The binder covers a patch of the HTH-type transcriptional activator hxlR that has two distinct halves. One is a helical face where methionine, valine and threonine lie between acidic side chains. The other is a mostly charged stretch of helices and loops, with an isoleucine and a histidine available for packing.

The target sequence: MKKNEKKIEDCPIRRTFNVIGSKWRLLIIEIMRDEKKRYGELKRHIPDISEKVLNEELKILVKDGFLNKKSYPEVPPKVEYSLTDKGEKILPIIDSITVFAMEHMLYDDVSTPCINKEI

The starting design, a 78-residue minibinder: SEIERIERFYEALVEKIRRMEKADLEAVIRELEAKGGDDPENIADAIERMEYITKLYKRVIELLREKAEQRVEAVRAQ

A model of the two together, with the target as the first chain:
């Protein structure tokens, strides 16, 4: 039984907007475009994300079927993340957003770092 | 001509994007210097981040050139 017995119907488009509208989820997916990544690699590529937020975003992406999480029984344990087939379907959407952003969202002065913000 | 205007627009975008890439790469270098730029582990991390930045901007430029080609061909098809 659902936690709230009064529930409005959820629209698949709105569910998609919840994923796409995140500050971090598309960037996390983009970082894994070509290869699996360990947690430390993701953190290094997004230096301004907190560990708490990164952990939360990774849990959501795994739960919703965008990422695989594989744990290796090493000491210390090794955890790797990779795109599922569903996660890979987001990549063309990211490409379209990228083109739109470059065409319409650039500031006049582009000397400020975009991807790699100083801490 | 309209085709020339389209080509100028995307050439200007690519120039801006190369400046964005430069800014991102310089930020990695400044962070390395702030952390002690002689630590081999910090140097290796900076190289990995710079390689990613270069790869990403190469793809961004490829996407924009594909878009420019599509727009030019749409004009020629009129």
């Amino acid at each position: 039984m659902k936690k709230n017995e009064k529930k409005i119907e959820d629209c698949p488009i709105r569910r998609t907007f919840n994923v796409i509208g995140s500050k971090w989820r598309l960037l996390i997916i983009e970082i894994m475009r070509d290869e699996k990544k360990r947690y430390g690699e993701l953190k290094r590529h997004i230096p301004d994300i907190s560990e708490k937020v990164l952990n939360e975003e990774l849990k959501i992406l795994v739960k919703d079927g965008f990422l695989n999480k594989k744990s290796y029984p090493e000491v210390p344990p090794k955890v790797e993340y990779s795109l599922t087939d569903k996660g890979e379907k987001i990549l063309p959407i990211i490409d379209s957003i990228t083109v739109f952003a470059m065409e319409h969202m650039l500031y006049d002065d582009v000397s400020t770092p975009c991807i790699n913000k100083e801490i | 001509s309209e085709i020339e205007r389209i080509e100028r627009f995307y050439e200007a975008l690519v120039e801006k994007i190369r400046r964005m890439e430069k800014a991102d790469l310089e930020a990695v270098i400044r962070e390395l210097e702030a952390k002690g730029g002689d630590d081999p582990e910090n140097i290796a991390d900076a190289i990995e981040r710079m390689e990613y930045i270069t790869k990403l901007y190469k793809r961004v430029i490829e996407l924009l050139r594909e878009k420019a080609e599509q727009r030019v061909e749409a004009v020629r098809a009129q």

Every structure and outcome here is a computational prediction, not a measurement. Each variant is made from the working design, meaning the best so far, and compared with it.

## Variant 1: L13→F

With L13→F, the binder is predicted to bind far worse than the starting design. L13, on the binder's first helix, rests against the target's M102 and E103. With phenylalanine there is no reliable model of the complex, perhaps because the rigid ring needs more room than the site offers. L13 stays.

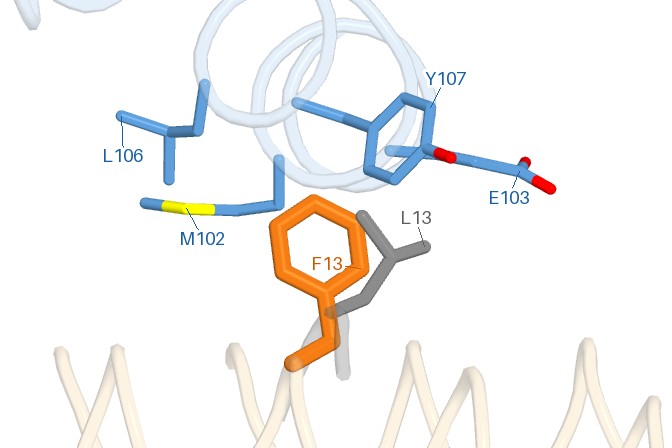
L13→F near the target's M102, E103, L106 and Y107, with the old side chain gray, the new one orange and target residues blue. Only one of the repeated predictions is pictured each time, with dashes for its possible hydrogen bonds; some don't hold up in repeat predictions, and the text doesn't count them.

## Variant 2: R59→L

Modeling suggests that R59→L costs the binder much of its affinity. R59, on the second helix, forms a salt bridge with the target's D95 and lies against the target's R33, despite their like charges. Leucine removes that repulsion but cannot make the bridge, and no convincing binding mode emerges. R59 is kept.

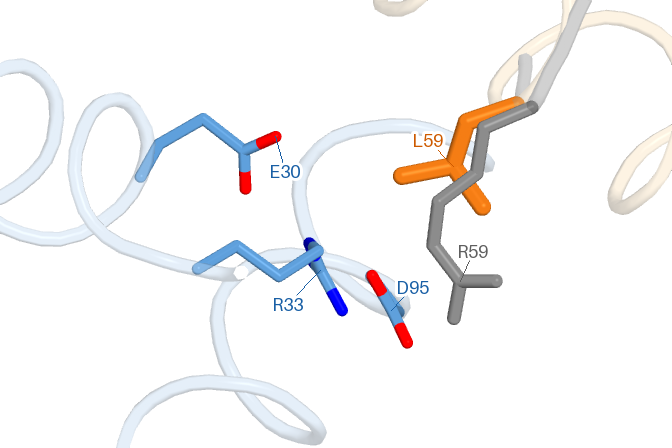
R59→L, laid onto the earlier design's pose, with the target's E30, R33 and D95.

## Variant 3: L64→F

L64→F likely makes a much poorer binder. L64, on the second helix, nestles against the target's V99 and M102. Phenylalanine is also hydrophobic, yet the variant cannot be placed with confidence, which suggests a problem of size or shape. The replacement is dropped.

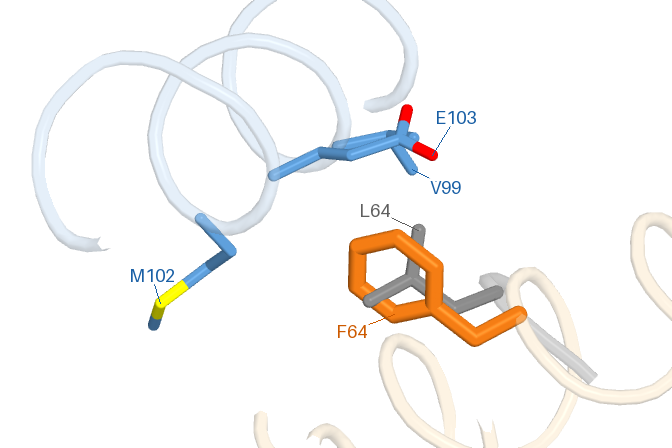
L64→F beside the target's V99, M102 and E103.

## Variant 4: R59→Q

Next is the binder carrying R59→Q, which is predicted to fall far short of the working design. Glutamine can hydrogen bond, but it is shorter than arginine and uncharged, and its complex is uncertain. Together with the leucine result, this suggests that the salt bridge to the target's D95 is worth the nearby like charge. R59 remains.

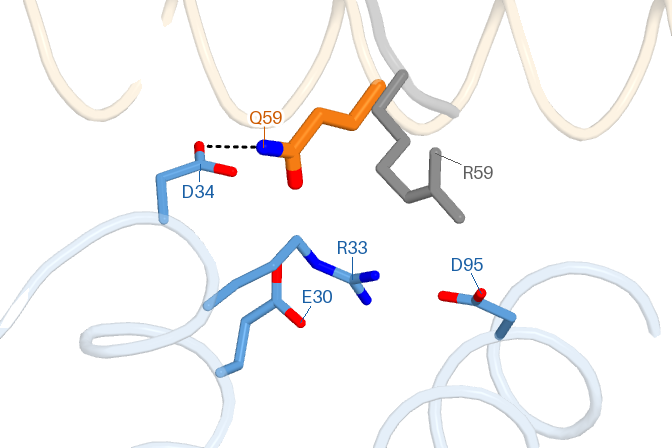
R59→Q among the target's E30, R33, D34 and D95.

## Variant 5: I17→A

Upon I17→A, the binder gains modeled affinity. I17, on the first helix, presses on the target's M102, whereas alanine only grazes it. The binder's L64 also loses contact with the target's V99. These losses do not explain the gain, though a smaller side chain may ease crowding around M102. A17 joins the working design.

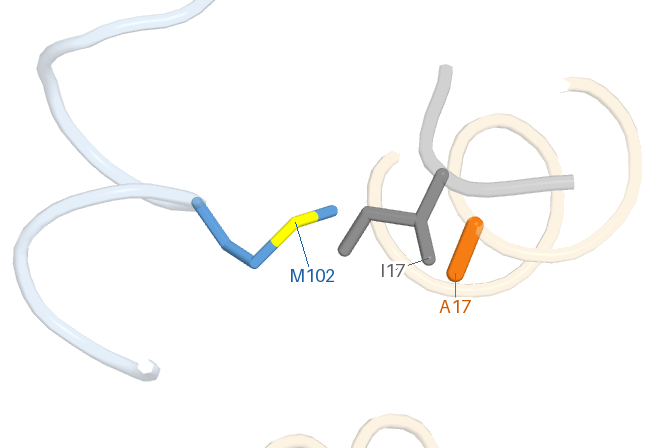
I17→A next to the target's M102.

## Variant 6: F9→W

F9→W likely leaves binding on par with the working design. Either ring at this first-helix position just brushes the target's E103, so the extra bulk appears to find little use. F9 is retained.

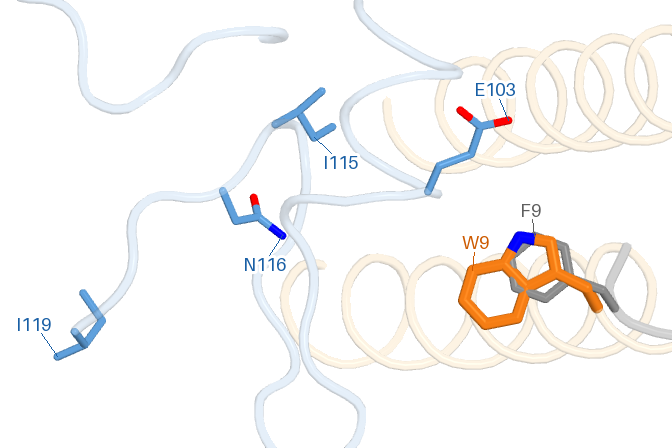
F9→W with the target's E103, I115, N116 and I119.

## Variant 7: K67→W

The binder carrying K67→W is predicted to underperform the working design by a wide margin. K67, on the second helix, lies across the target's V99 and forms a salt bridge with its E103. Tryptophan touches the target's V99 and S96 but gives up the bridge, apparently a poor trade. K67 stays.

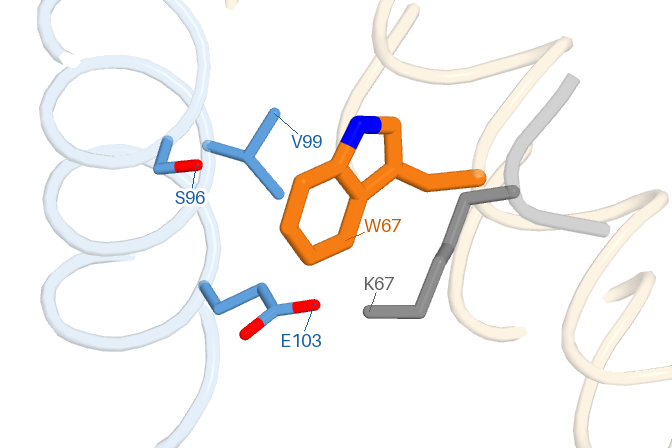
K67→W near the target's S96, V99 and E103.

## Variant 8: L63→T

Modeling points to a large loss of affinity upon L63→T. L63, on the second helix, sits against the target's D95 and T98. Threonine keeps the D95 contact but meets V99 in place of T98. Being shorter and more polar, it probably covers this surface less well, and it is not kept.

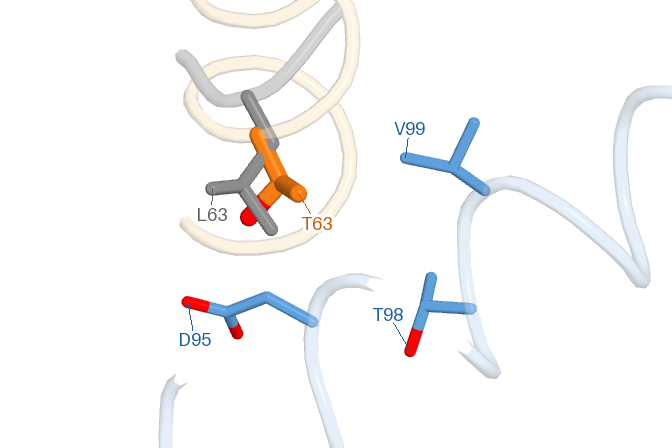
L63→T facing the target's D95, T98 and V99.

## Variant 9: L63→G

L63→G is expected to give a far weaker binder. Glycine loses leucine's packing, hardly reaching the target's V99, and the binder shifts. Its R59 trades the target's D95 for E30, while its E48 pairs with the target's K37 and approaches the like-charged E35. The new salt bridges seem not to compensate, and glycine may also loosen the helix. L63 remains.

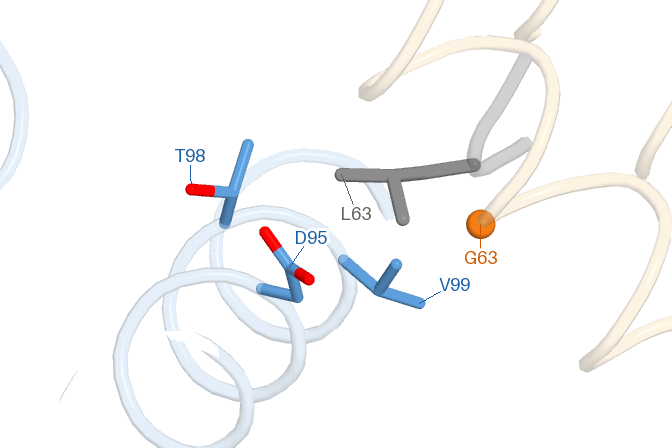
L63→G with the target's D95, T98 and V99.

## Variant 10: L63→V

Carrying L63→V, the binder is predicted to bind much less well than the working design. Valine preserves contact with the target's D95 and T98 and adds V99, but the binder's K67 loses its bridge to the target's E103. Valine branches close to the backbone and suits helices less than leucine, which may disturb the local fit. It is set aside.

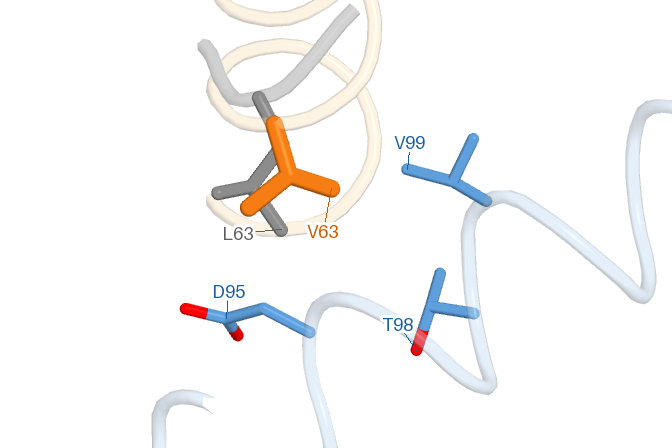
L63→V beside the target's D95, T98 and V99.

## Variant 11: L13→Y

Upon L13→Y, computed affinity falls steeply. Leucine's fit against the target's M102 and E103 gives way to a complex with no dependable arrangement. Tyrosine thus behaves like phenylalanine, strengthening the inference that an aromatic ring is too bulky here. L13 is kept.

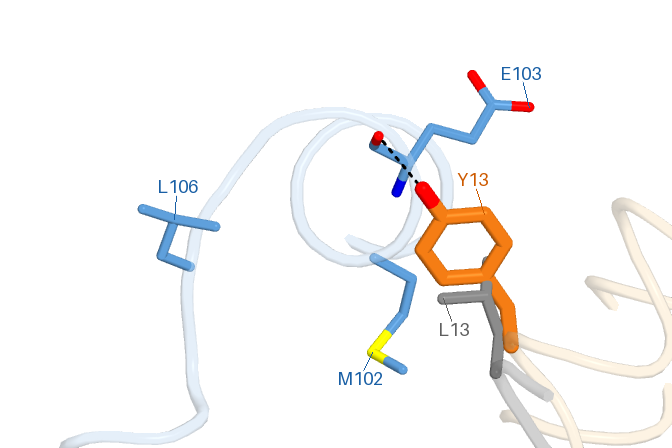
L13→Y near the target's M102, E103 and L106.

## Variant 12: L63→R

L63→R likely yields a far poorer binder. Arginine gives up contact with the target's T98 and forms a salt bridge with its D95. Meanwhile the binder's R59 switches from D95 to the target's E30, and the binder's V60 loses touch with the target's M102. The new bridge appears merely to displace an existing one, at a cost in packing. L63 stays.

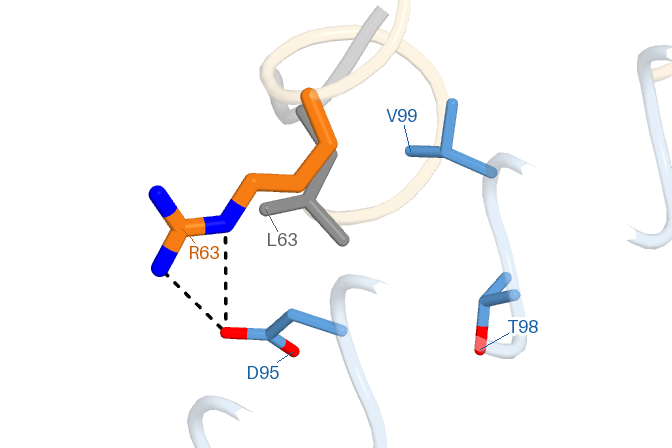
L63→R opposite the target's D95, T98 and V99.

## Variant 13: A17→F

The binder with A17→F trails the working design badly in predicted binding. Alanine only skims the target's M102, and with phenylalanine no trustworthy pose is found. Alanine, isoleucine and phenylalanine rank from best to worst in order of increasing size, consistent with a cramped site. A17 is retained.

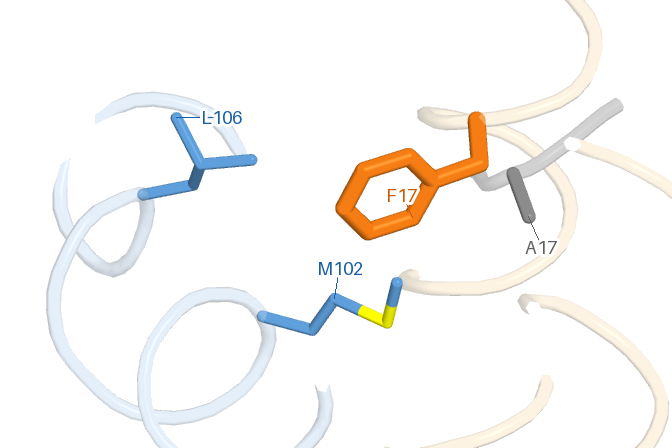
A17→F next to the target's M102 and L106.

## Variant 14: D45→H

Modeling suggests that D45→H in the binder raises affinity. D45, on the second helix, lies against the target's R44 and forms a salt bridge with it. Histidine keeps the packing without the bridge, and the binder's E48 loses contact with the target's H45. The contacts leave the gain unexplained, although E48 also pairs with R44, so a second acid may be dispensable. The replacement is carried forward.

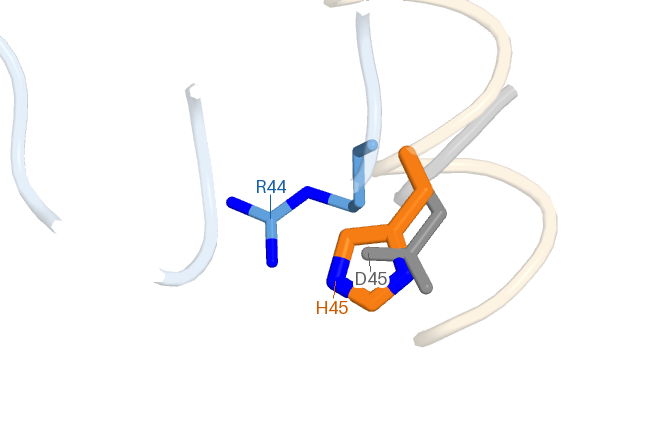
D45→H beside the target's R44.

## Variant 15: E48→S + L64→F

E48→S + L64→F likely weakens binding severely. The binder's E48 forms a salt bridge with the target's R44, close to the like-charged E41, while the binder's L64 leans on the target's M102. With both second-helix residues replaced, the binder's placement becomes uncertain. L64→F fares badly alone in an earlier background and could suffice here, so the effect of serine is unknown. Neither is kept.

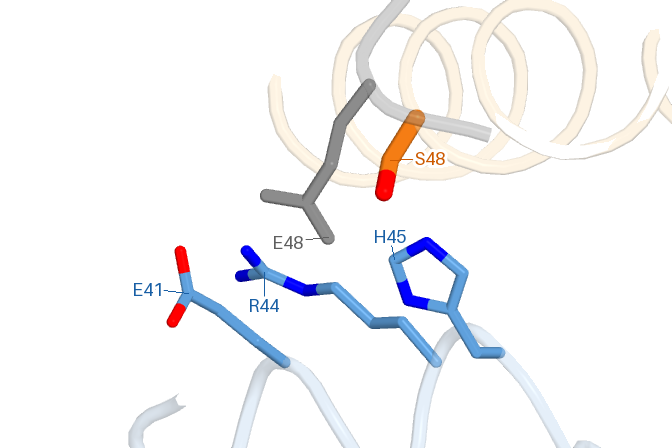
E48→S near the target's E41, R44 and H45.

## Variant 16: Y52→W + L56→Y

The binder carrying Y52→W + L56→Y is predicted to outperform the working design. On the second helix, Y52 contacts the target's I31 and H45. Tryptophan keeps both, reaches the target's E30 and hydrogen bonds to the I31 backbone. One turn along, L56 scarcely meets E30, whereas tyrosine settles against it. The larger side chains plausibly fill this region better, but neither can be credited alone. Both are carried forward.

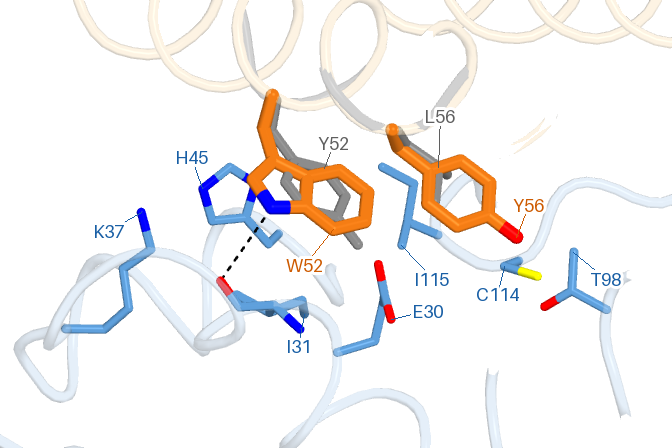
Y52→W + L56→Y among the target's E30, I31, K37, H45, T98, C114 and I115.

## The resulting design

The best design combines I17→A + D45→H + Y52→W + L56→Y and is predicted to bind far better than the start, with a confidently modeled interface.

Its sequence: SEIERIERFYEALVEKARRMEKADLEAVIRELEAKGGDDPENIAHAIERMEWITKYYKRVIELLREKAEQRVEAVRAQ

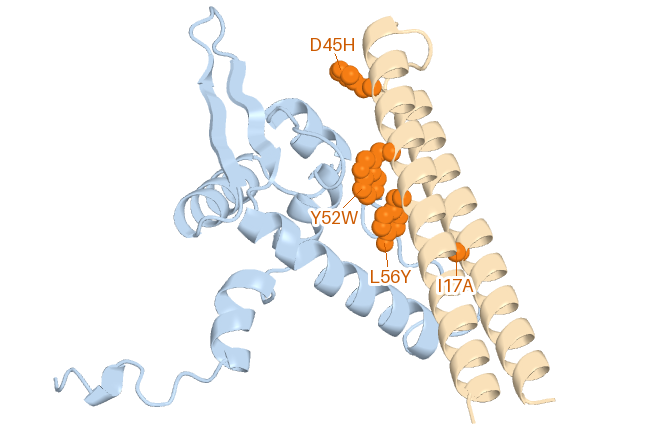
The whole final complex, with the target pale blue, the binder pale orange and side chains that differ from the start as orange spheres.

## What this target wants

Around the target's M102 and L106, the predictions favor nonaromatic hydrophobic side chains, supplied by the binder's L13, M20, V60 and L64, with a small alanine at 17. Beside this cluster, they favor long, positive side chains: the binder's R59 for the target's D95, and K67 for the target's E103, which also hydrogen bonds with the binder's Y10. At binder position 63, leucine is preferred to every alternative tried.

On the other half of the patch, the predictions favor the binder's W52 and Y56 as a pair against the target's E30, I31 and H45. They also favor histidine over aspartate at binder position 45, next to the target's R44, which the binder's E48 and R49 engage as well.

They argue against aromatic rings at binder positions 13, 17 and 64, uncharged replacements at 59 and 67, and a shorter side chain or a competing positive charge at 63.